Mutations in a minibinder against dihydrofolate reductase

The target is dihydrofolate reductase from an Actinomycetota bacterium.

Target sequence: MKLSDIYDVNIILATDAKFGISLSGVIPWNISEDMQYFRVTTSTHGEDKQNILLMGRKTWEYMGRKSVLNGGRRILVITTHPERLPEGVLGARTVEEVGSILASLKDIHRVWVCGGRDIYNLFLSRGDYRMIYWNKIDADFGCDNRVFLMETAFICESSEFVVDKKTGKMVELLYYKTPVE

Starting binder sequence: MSRRARAAADRRELLRLARVLIRLLFGSDSDGEAARRFSRYMTRRIRALADGKLDESIAELKRVIAQIAAP

Computed backbone of the complex, before any changes:
């Protein structure tokens, strides 16, 4: 059974122009438009609801250091060692355990799959999502880690361009869904 | 050549391009679990494509392969 059969599961990611997501374990760009988009989008929920952020251990550690996770969102880390997580951070070893944890929570609005590469590919390969929120940064940052999405295989629900004032880089904000099967 | 035969040939070309892309994305790990998972994902997407999207998808994969391969 897929989580997206029960919950509004969405993939959210940013890539550079060559589908890169990181370089040597860190995000090599500092794009305010992308960071703000992530914060606003993942914090938006219905009345009396909560959002869940799903991520791998490395992504969680990286985001904590950048203070991106401030703002009251509930975090669920997929890790082989959930016992090592601090209080207040939920952990699961498998998608099945994620499902069990979600079933114990109340009033979930959306579940956001936030990376890294292995977590993105896990949900993509399972088809376990409803929508993809994809920020394409129109620059090459020399990444050594990539997530590929074949754009012609999706329906583009919306596409918008913004220019990051700090860096001058253009960011394409894409909102994709799969065709009905 | 019939429309059905053309579509089948185009899907075979897409699958060939997907294998090239997997080698570029995974390198020496192309026989590993992550690469096999990605291969299943690509196969699912290619099988689900409408026949009218096949030419466009071939062009997309060719562009991406060239783009990733460029220095």
């Amino acid at each position: 059974m897929k989580l997206s059969d029960i919950y509004d599961v969405n993939i959210i990611l940013a890539t550079d122009a060559k589908f890169g997501i990181s370089l040597s374990g860190v995000i090599p760009w500092n794009i305010s438009e992308d960071m703000q988009y992530f914060r606003v989008t993942t914090s938006t929920h219905g009345e009396d609801k909560q959002n869940i952020l799903l991520m791998g251990r490395k992504t969680w550690e990286y985001m904590g250091r950048k203070s991106v996770l401030n703002g009251g969102r509930r975090i669920l880390v997929i890790t082989t060692h959930p016992e090592r997580l601090p209080e207040g951070v939920l952990g699961a070893r498998t998608v099945e355990e994620v499902g069990s944890i979600l079933a114990s929570l109340k009033d979930i609005h959306r579940v956001w799959v936030c990376g890294g590469r292995d977590i993105y590919n896990l949900f993509l390969s399972r088809g376990d999502y409803r929508m993809i929120y994809w920020n394409k940064i129109d620059a090459d940052f020399g990444c050594d880690n990539r997530v590929f999405l074949m754009e012609t295989a999706f329906i583009c629900e919306s596409s918008e361009f913004v220019v990051d004032k700090k860096t001058g880089k253009m960011v394409e904000l894409l909102y994709y869904k799969t065709p009905v099967e | 050549m019939s429309r059905r035969a053309r579509a089948a040939a185009d899907r075979r070309e897409l699958l060939r391009l997907a294998r090239v892309l997997i080698r570029l994305l995974f390198g020496s790990d192309s026989d590993g679990e992550a690469a096999r998972r990605f291969s299943r994902y690509m196969t699912r997407r290619i099988r689900a494509l409408a026949d009218g999207k096949l030419d466009e998808s071939i062009a997309e994969l060719k562009r991406v392969i060239a783009q990733i391969a460029a220095p």

All structures and binding effects here are computed, and it would take experiments to confirm them.

The first mutant changes L to V at position 49, a binder loop residue that rests against target A153. Against the target, this makes for a much worse predicted binder, and the starting design stays as the parent sequence. No reliable bound arrangement emerges. The shorter, beta-branched valine may lack leucine's reach or suit the loop poorly.

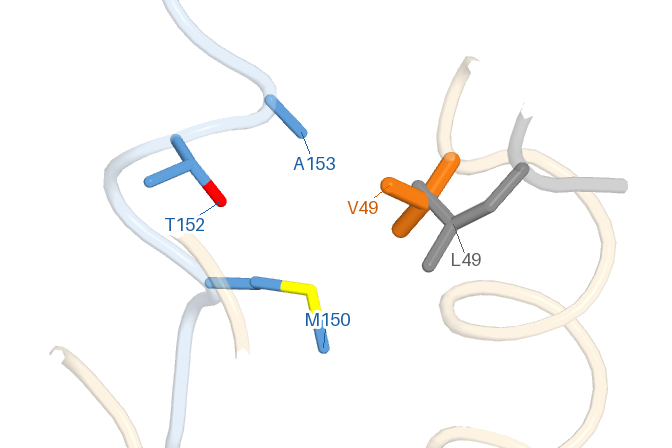
L to V at binder position 49 near target M150, T152 and A153, with the old side chain gray, the new one orange and target residues blue. In every panel, a dashed line is a polar contact in that particular model; only those that persist from model to model count as bonds in the text.

The next mutant pairs L to A at position 25, where the first helix touches target R146, with L to F at position 49, beside target A153. After these mutations, the predicted affinity is much lower, and neither is kept. Again the complex is too uncertain to read. Lost packing at 25 or a bulky ring at 49 could be responsible.

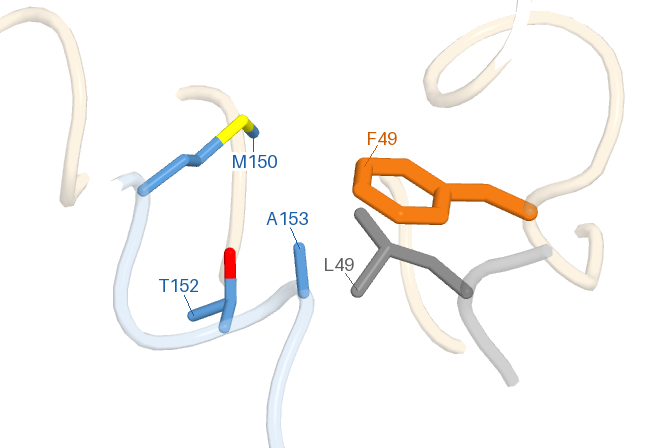
L to F at binder position 49, with target M150, T152 and A153.

Logged I to V at position 68, where the third helix lies against target R146. Predicted affinity for the target: worsened. Valine still touches R146, and binder D29 gains a salt bridge to target R117. Having one less carbon probably leaves the site less well filled. I68 stays.

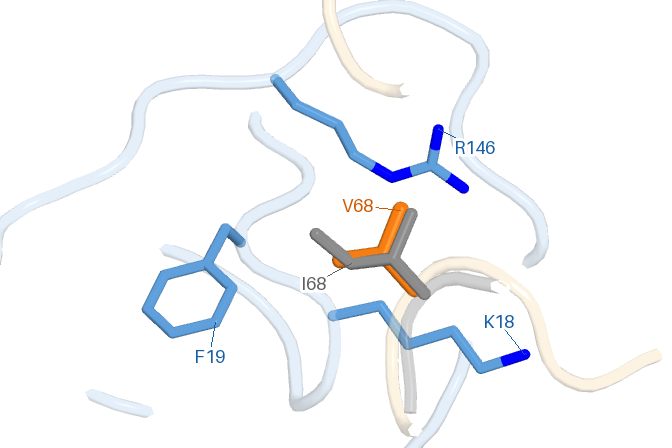
I to V at binder position 68, with target K18, F19 and R146.

One helical turn back comes V to A at position 64, which contacts target F19 and F148. Against the target, this makes for a better predicted binder, and it becomes the parent sequence. Alanine keeps both contacts, and binder I68 now reaches F19 too. A smaller side chain that favors helices may let this helix settle closer to the aromatic rings.

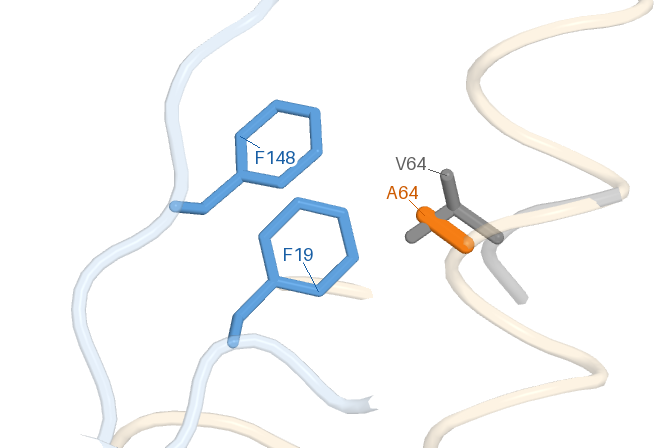
V to A at binder position 64, with target F19 and F148.

Next are E to W at position 60 and A to E at position 70. Binder E60 lies along target M150, E151 and T152, hydrogen bonding to the last two despite sharing E151's charge. Binder A70 makes a backbone hydrogen bond to target K18. After both mutations, the predicted affinity is much lower, and the parent sequence stands. E70 keeps the backbone bond. W60 spreads over target F19 and F148 through T152 but makes no hydrogen bonds, and binder L61 loses M150. The large ring may disturb the helix's fit, though E70 could share the blame.

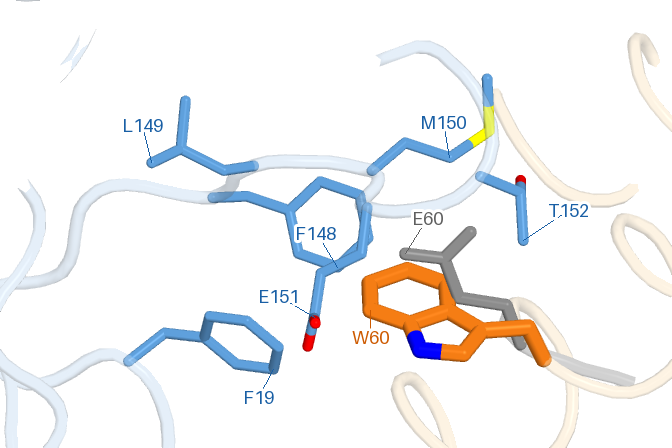
E to W at binder position 60, with target F19, F148, L149, M150, E151 and T152.

Logged A to Y at position 64, the alanine facing target F19 and F148. Predicted affinity for the target: greatly worsened. Tyrosine touches both rings and adds a hydrogen bond to target E151. With alanine ahead of both valine and tyrosine, space here seems tight, and the extra bond probably cannot pay for the bulk. A64 stays.

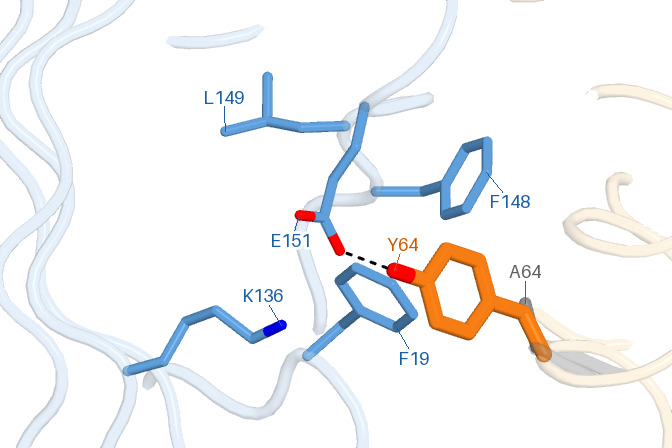
A to Y at binder position 64, with target F19, K136, F148, L149 and E151.

The following mutant combines I to A at position 22, in the first helix, with A to S at position 34, in the second. Neither old residue has a consistent target contact. Against the target, the pair makes for a better predicted binder, and both enter the parent sequence. A22 still makes no lasting contact, while S34 hydrogen bonds to target D118 and N121. Binder R45 gains target A153, and binder L25 loses target F148. A small hydroxyl plausibly suits this polar patch, but A22 may also help by changing the binder's internal packing.

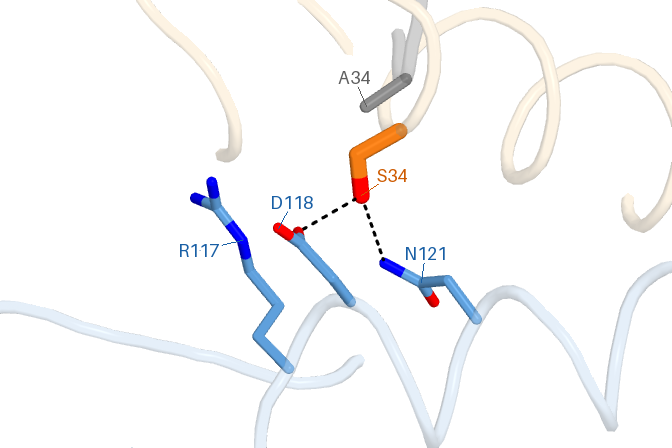
A to S at binder position 34, with target R117, D118 and N121.

Next come L to W at position 21, where the first helix meets target F148, and S to K at position 34, the hydrogen bonding partner of target D118 and N121. After these mutations, the predicted affinity is much lower, and both are dropped. W21 touches target F19 as well as F148, while binder I68 loses F19. K34 forms a salt bridge with D118, but gives up serine's hydrogen bonds and brings positive charge near target R117. Either crowding or repulsion could explain the loss.

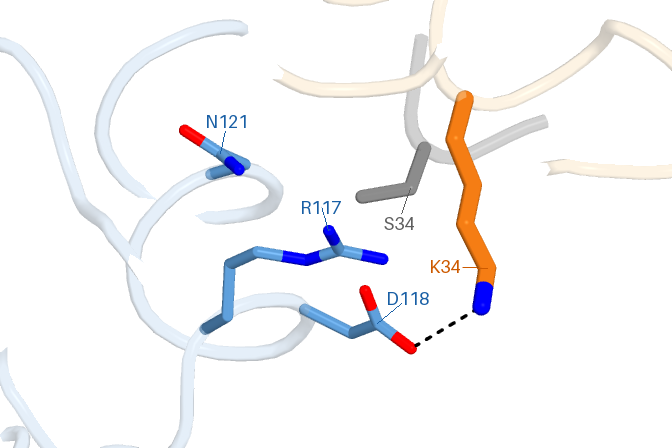
S to K at binder position 34, with target R117, D118 and N121.

Logged L to W at position 21 alone, replacing the leucine against target F148. Predicted affinity for the target: greatly worsened. Tryptophan again contacts F19 and F148, and binder Q67 gains a hydrogen bond to the backbone of target A17. The ring is probably too large for this spot. It could account for the previous result by itself, which leaves the effect of K34 unknown. L21 stays.

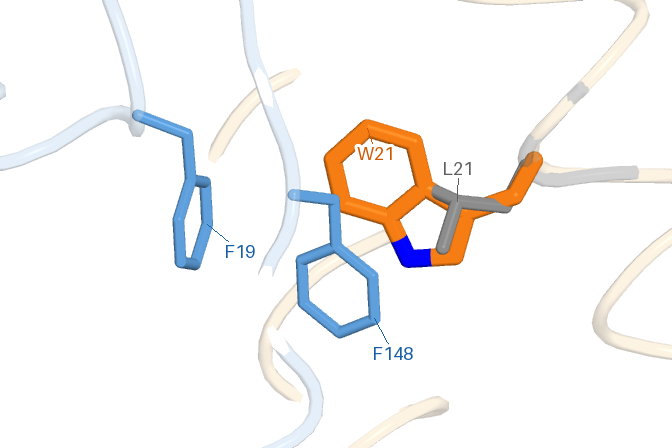
L to W at binder position 21, with target F19 and F148.

In the third helix comes E to S at position 56, which leans on target T152. Against the target, this makes for an essentially unchanged predicted binder, and the parent sequence keeps E56. Serine only grazes T152, and binder R45 loses its salt bridge with target E181. Neither contact appears to contribute much.

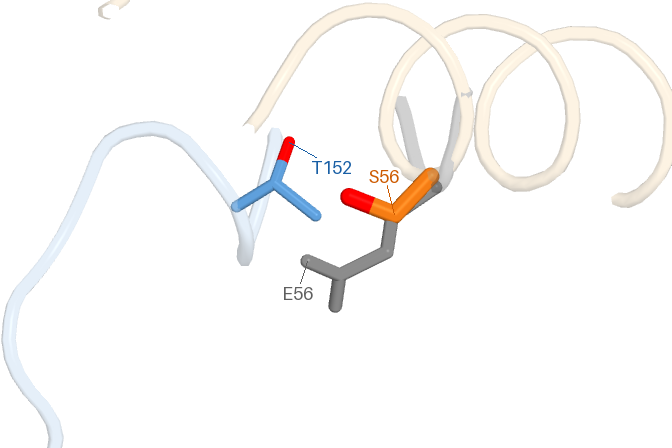
E to S at binder position 56, with target T152.

The next mutation is R to Y at position 37, where the second helix lies against target L122 and S125. After it, the predicted affinity is higher, and Y37 joins the parent sequence. Tyrosine keeps both contacts and adds target N121. Binder S34 also rests against target D118, and binder D29 forms a salt bridge with target R117. A flat ring likely covers this stretch of target helix better than a flexible, charged chain.

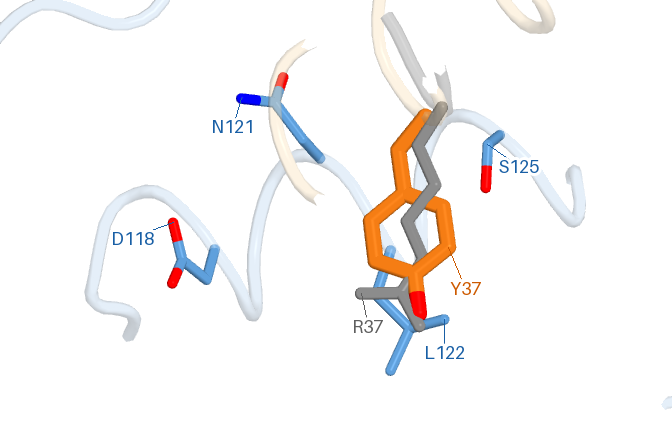
R to Y at binder position 37, with target D118, N121, L122 and S125.

Logged F to E at position 26, which lies against target R117, with P to W at position 71, the terminal residue that brushes target K18. Predicted affinity for the target: greatly worsened. E26 hardly reaches R117 despite the opposite charge, W71 finds no stable contact, and binder D31 ends up near the like-charged target D118. Losing the ring against arginine is a plausible cause, though the two mutations are not separated. Neither is kept.

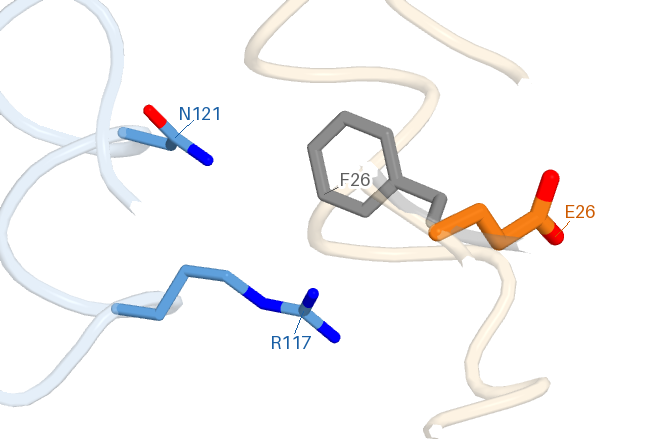
F to E at binder position 26, with target R117 and N121.

Another mutant pairs R to H at position 44 with E to V at position 60. Binder R44 hydrogen bonds to the backbone of target S125, while binder E60 touches target M150 and hydrogen bonds to target E151 and T152. Against the target, the pair makes for a roughly unchanged predicted binder, and the parent sequence stands. H44 has no regular contact, and V60 touches only E151. These hydrogen bonds may be worth little, or relief from the repulsion between E60 and E151 may offset their loss.

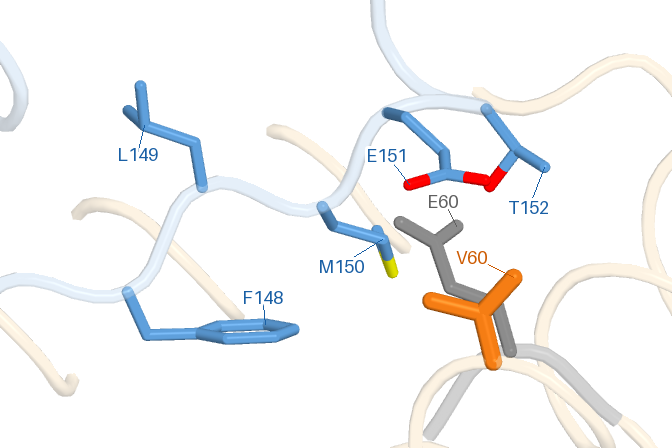
E to V at binder position 60, with target F148, L149, M150, E151 and T152.

In the binder's tail comes A to R at position 70, which makes a backbone hydrogen bond to target K18. After this mutation, the predicted affinity is about the same, and A70 stays. Arginine keeps the bond and adds nothing, as might be expected when the contact runs through the backbone.

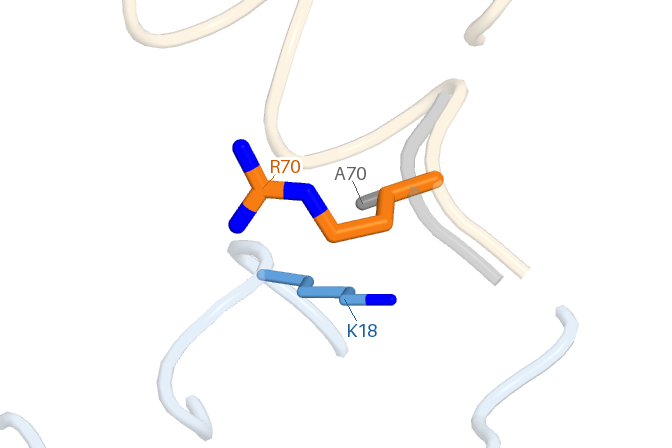
A to R at binder position 70, with target K18.

Logged S to D at position 57, a third-helix residue that hydrogen bonds to target T152. Predicted affinity for the target: worsened. Aspartate keeps that bond and touches target M150, while binder E56 loses T152. A charge may be costly beside the nonpolar methionine and the binder's own E56 and E60. S57 stays.

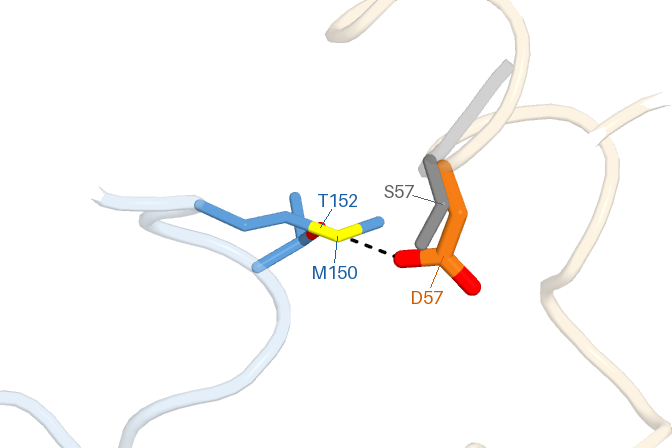
S to D at binder position 57, with target M150 and T152.

Along the same helix comes I to Q at position 68, which now sits against target F19 and R146. Against the target, this makes for a much worse predicted binder, and I68 stays. Glutamine hydrogen bonds to R146 and the backbone of target K18, but the nonpolar packing is gone. Together with the valine result, this suggests the site needs a nonpolar side chain of sufficient size.

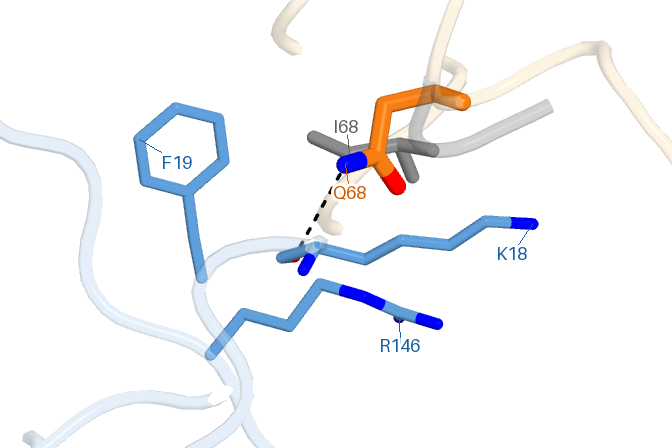
I to Q at binder position 68, with target K18, F19 and R146.

The best design carries I to A at position 22, A to S at position 34, R to Y at position 37 and V to A at position 64. It is predicted to bind far better than the starting design, with a confidently modelled interface.

Final binder sequence: MSRRARAAADRRELLRLARVLARLLFGSDSDGESARYFSRYMTRRIRALADGKLDESIAELKRAIAQIAAP

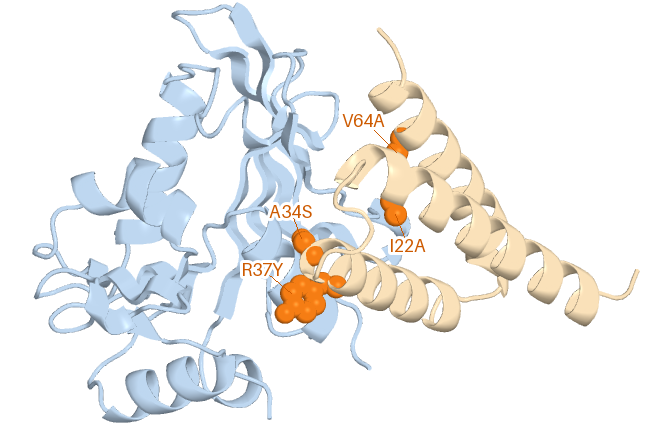
The whole final complex, with the target pale blue, the binder pale orange and the side chains that differ from the start as orange spheres.

The predictions favor a closely fitted nonpolar surface around target F19, F148 and M150, formed by binder L21, L25, F38, M42, L61, A64 and I68. Position 64 does best small, position 21 prefers leucine to tryptophan, and position 68 prefers isoleucine to a shorter or polar residue. Leucine is also the safer choice at loop position 49, although it makes no clear contact in the final model.

Along the target helix from R117 to S125, the predictions favor tyrosine at binder position 37. Serine at 34, bonded to D118 and N121, and phenylalanine at 26, against R117, also look useful, though each was changed only alongside another mutation. Near target T152, neutral serine at 57 is preferred to aspartate. Binder positions 44, 56, 60 and 70 each tolerate at least one substitution, 44 and 60 as a pair. The main things to avoid are large rings crowded against F19 and F148, and polar side chains that gain hydrogen bonds at the cost of nonpolar packing.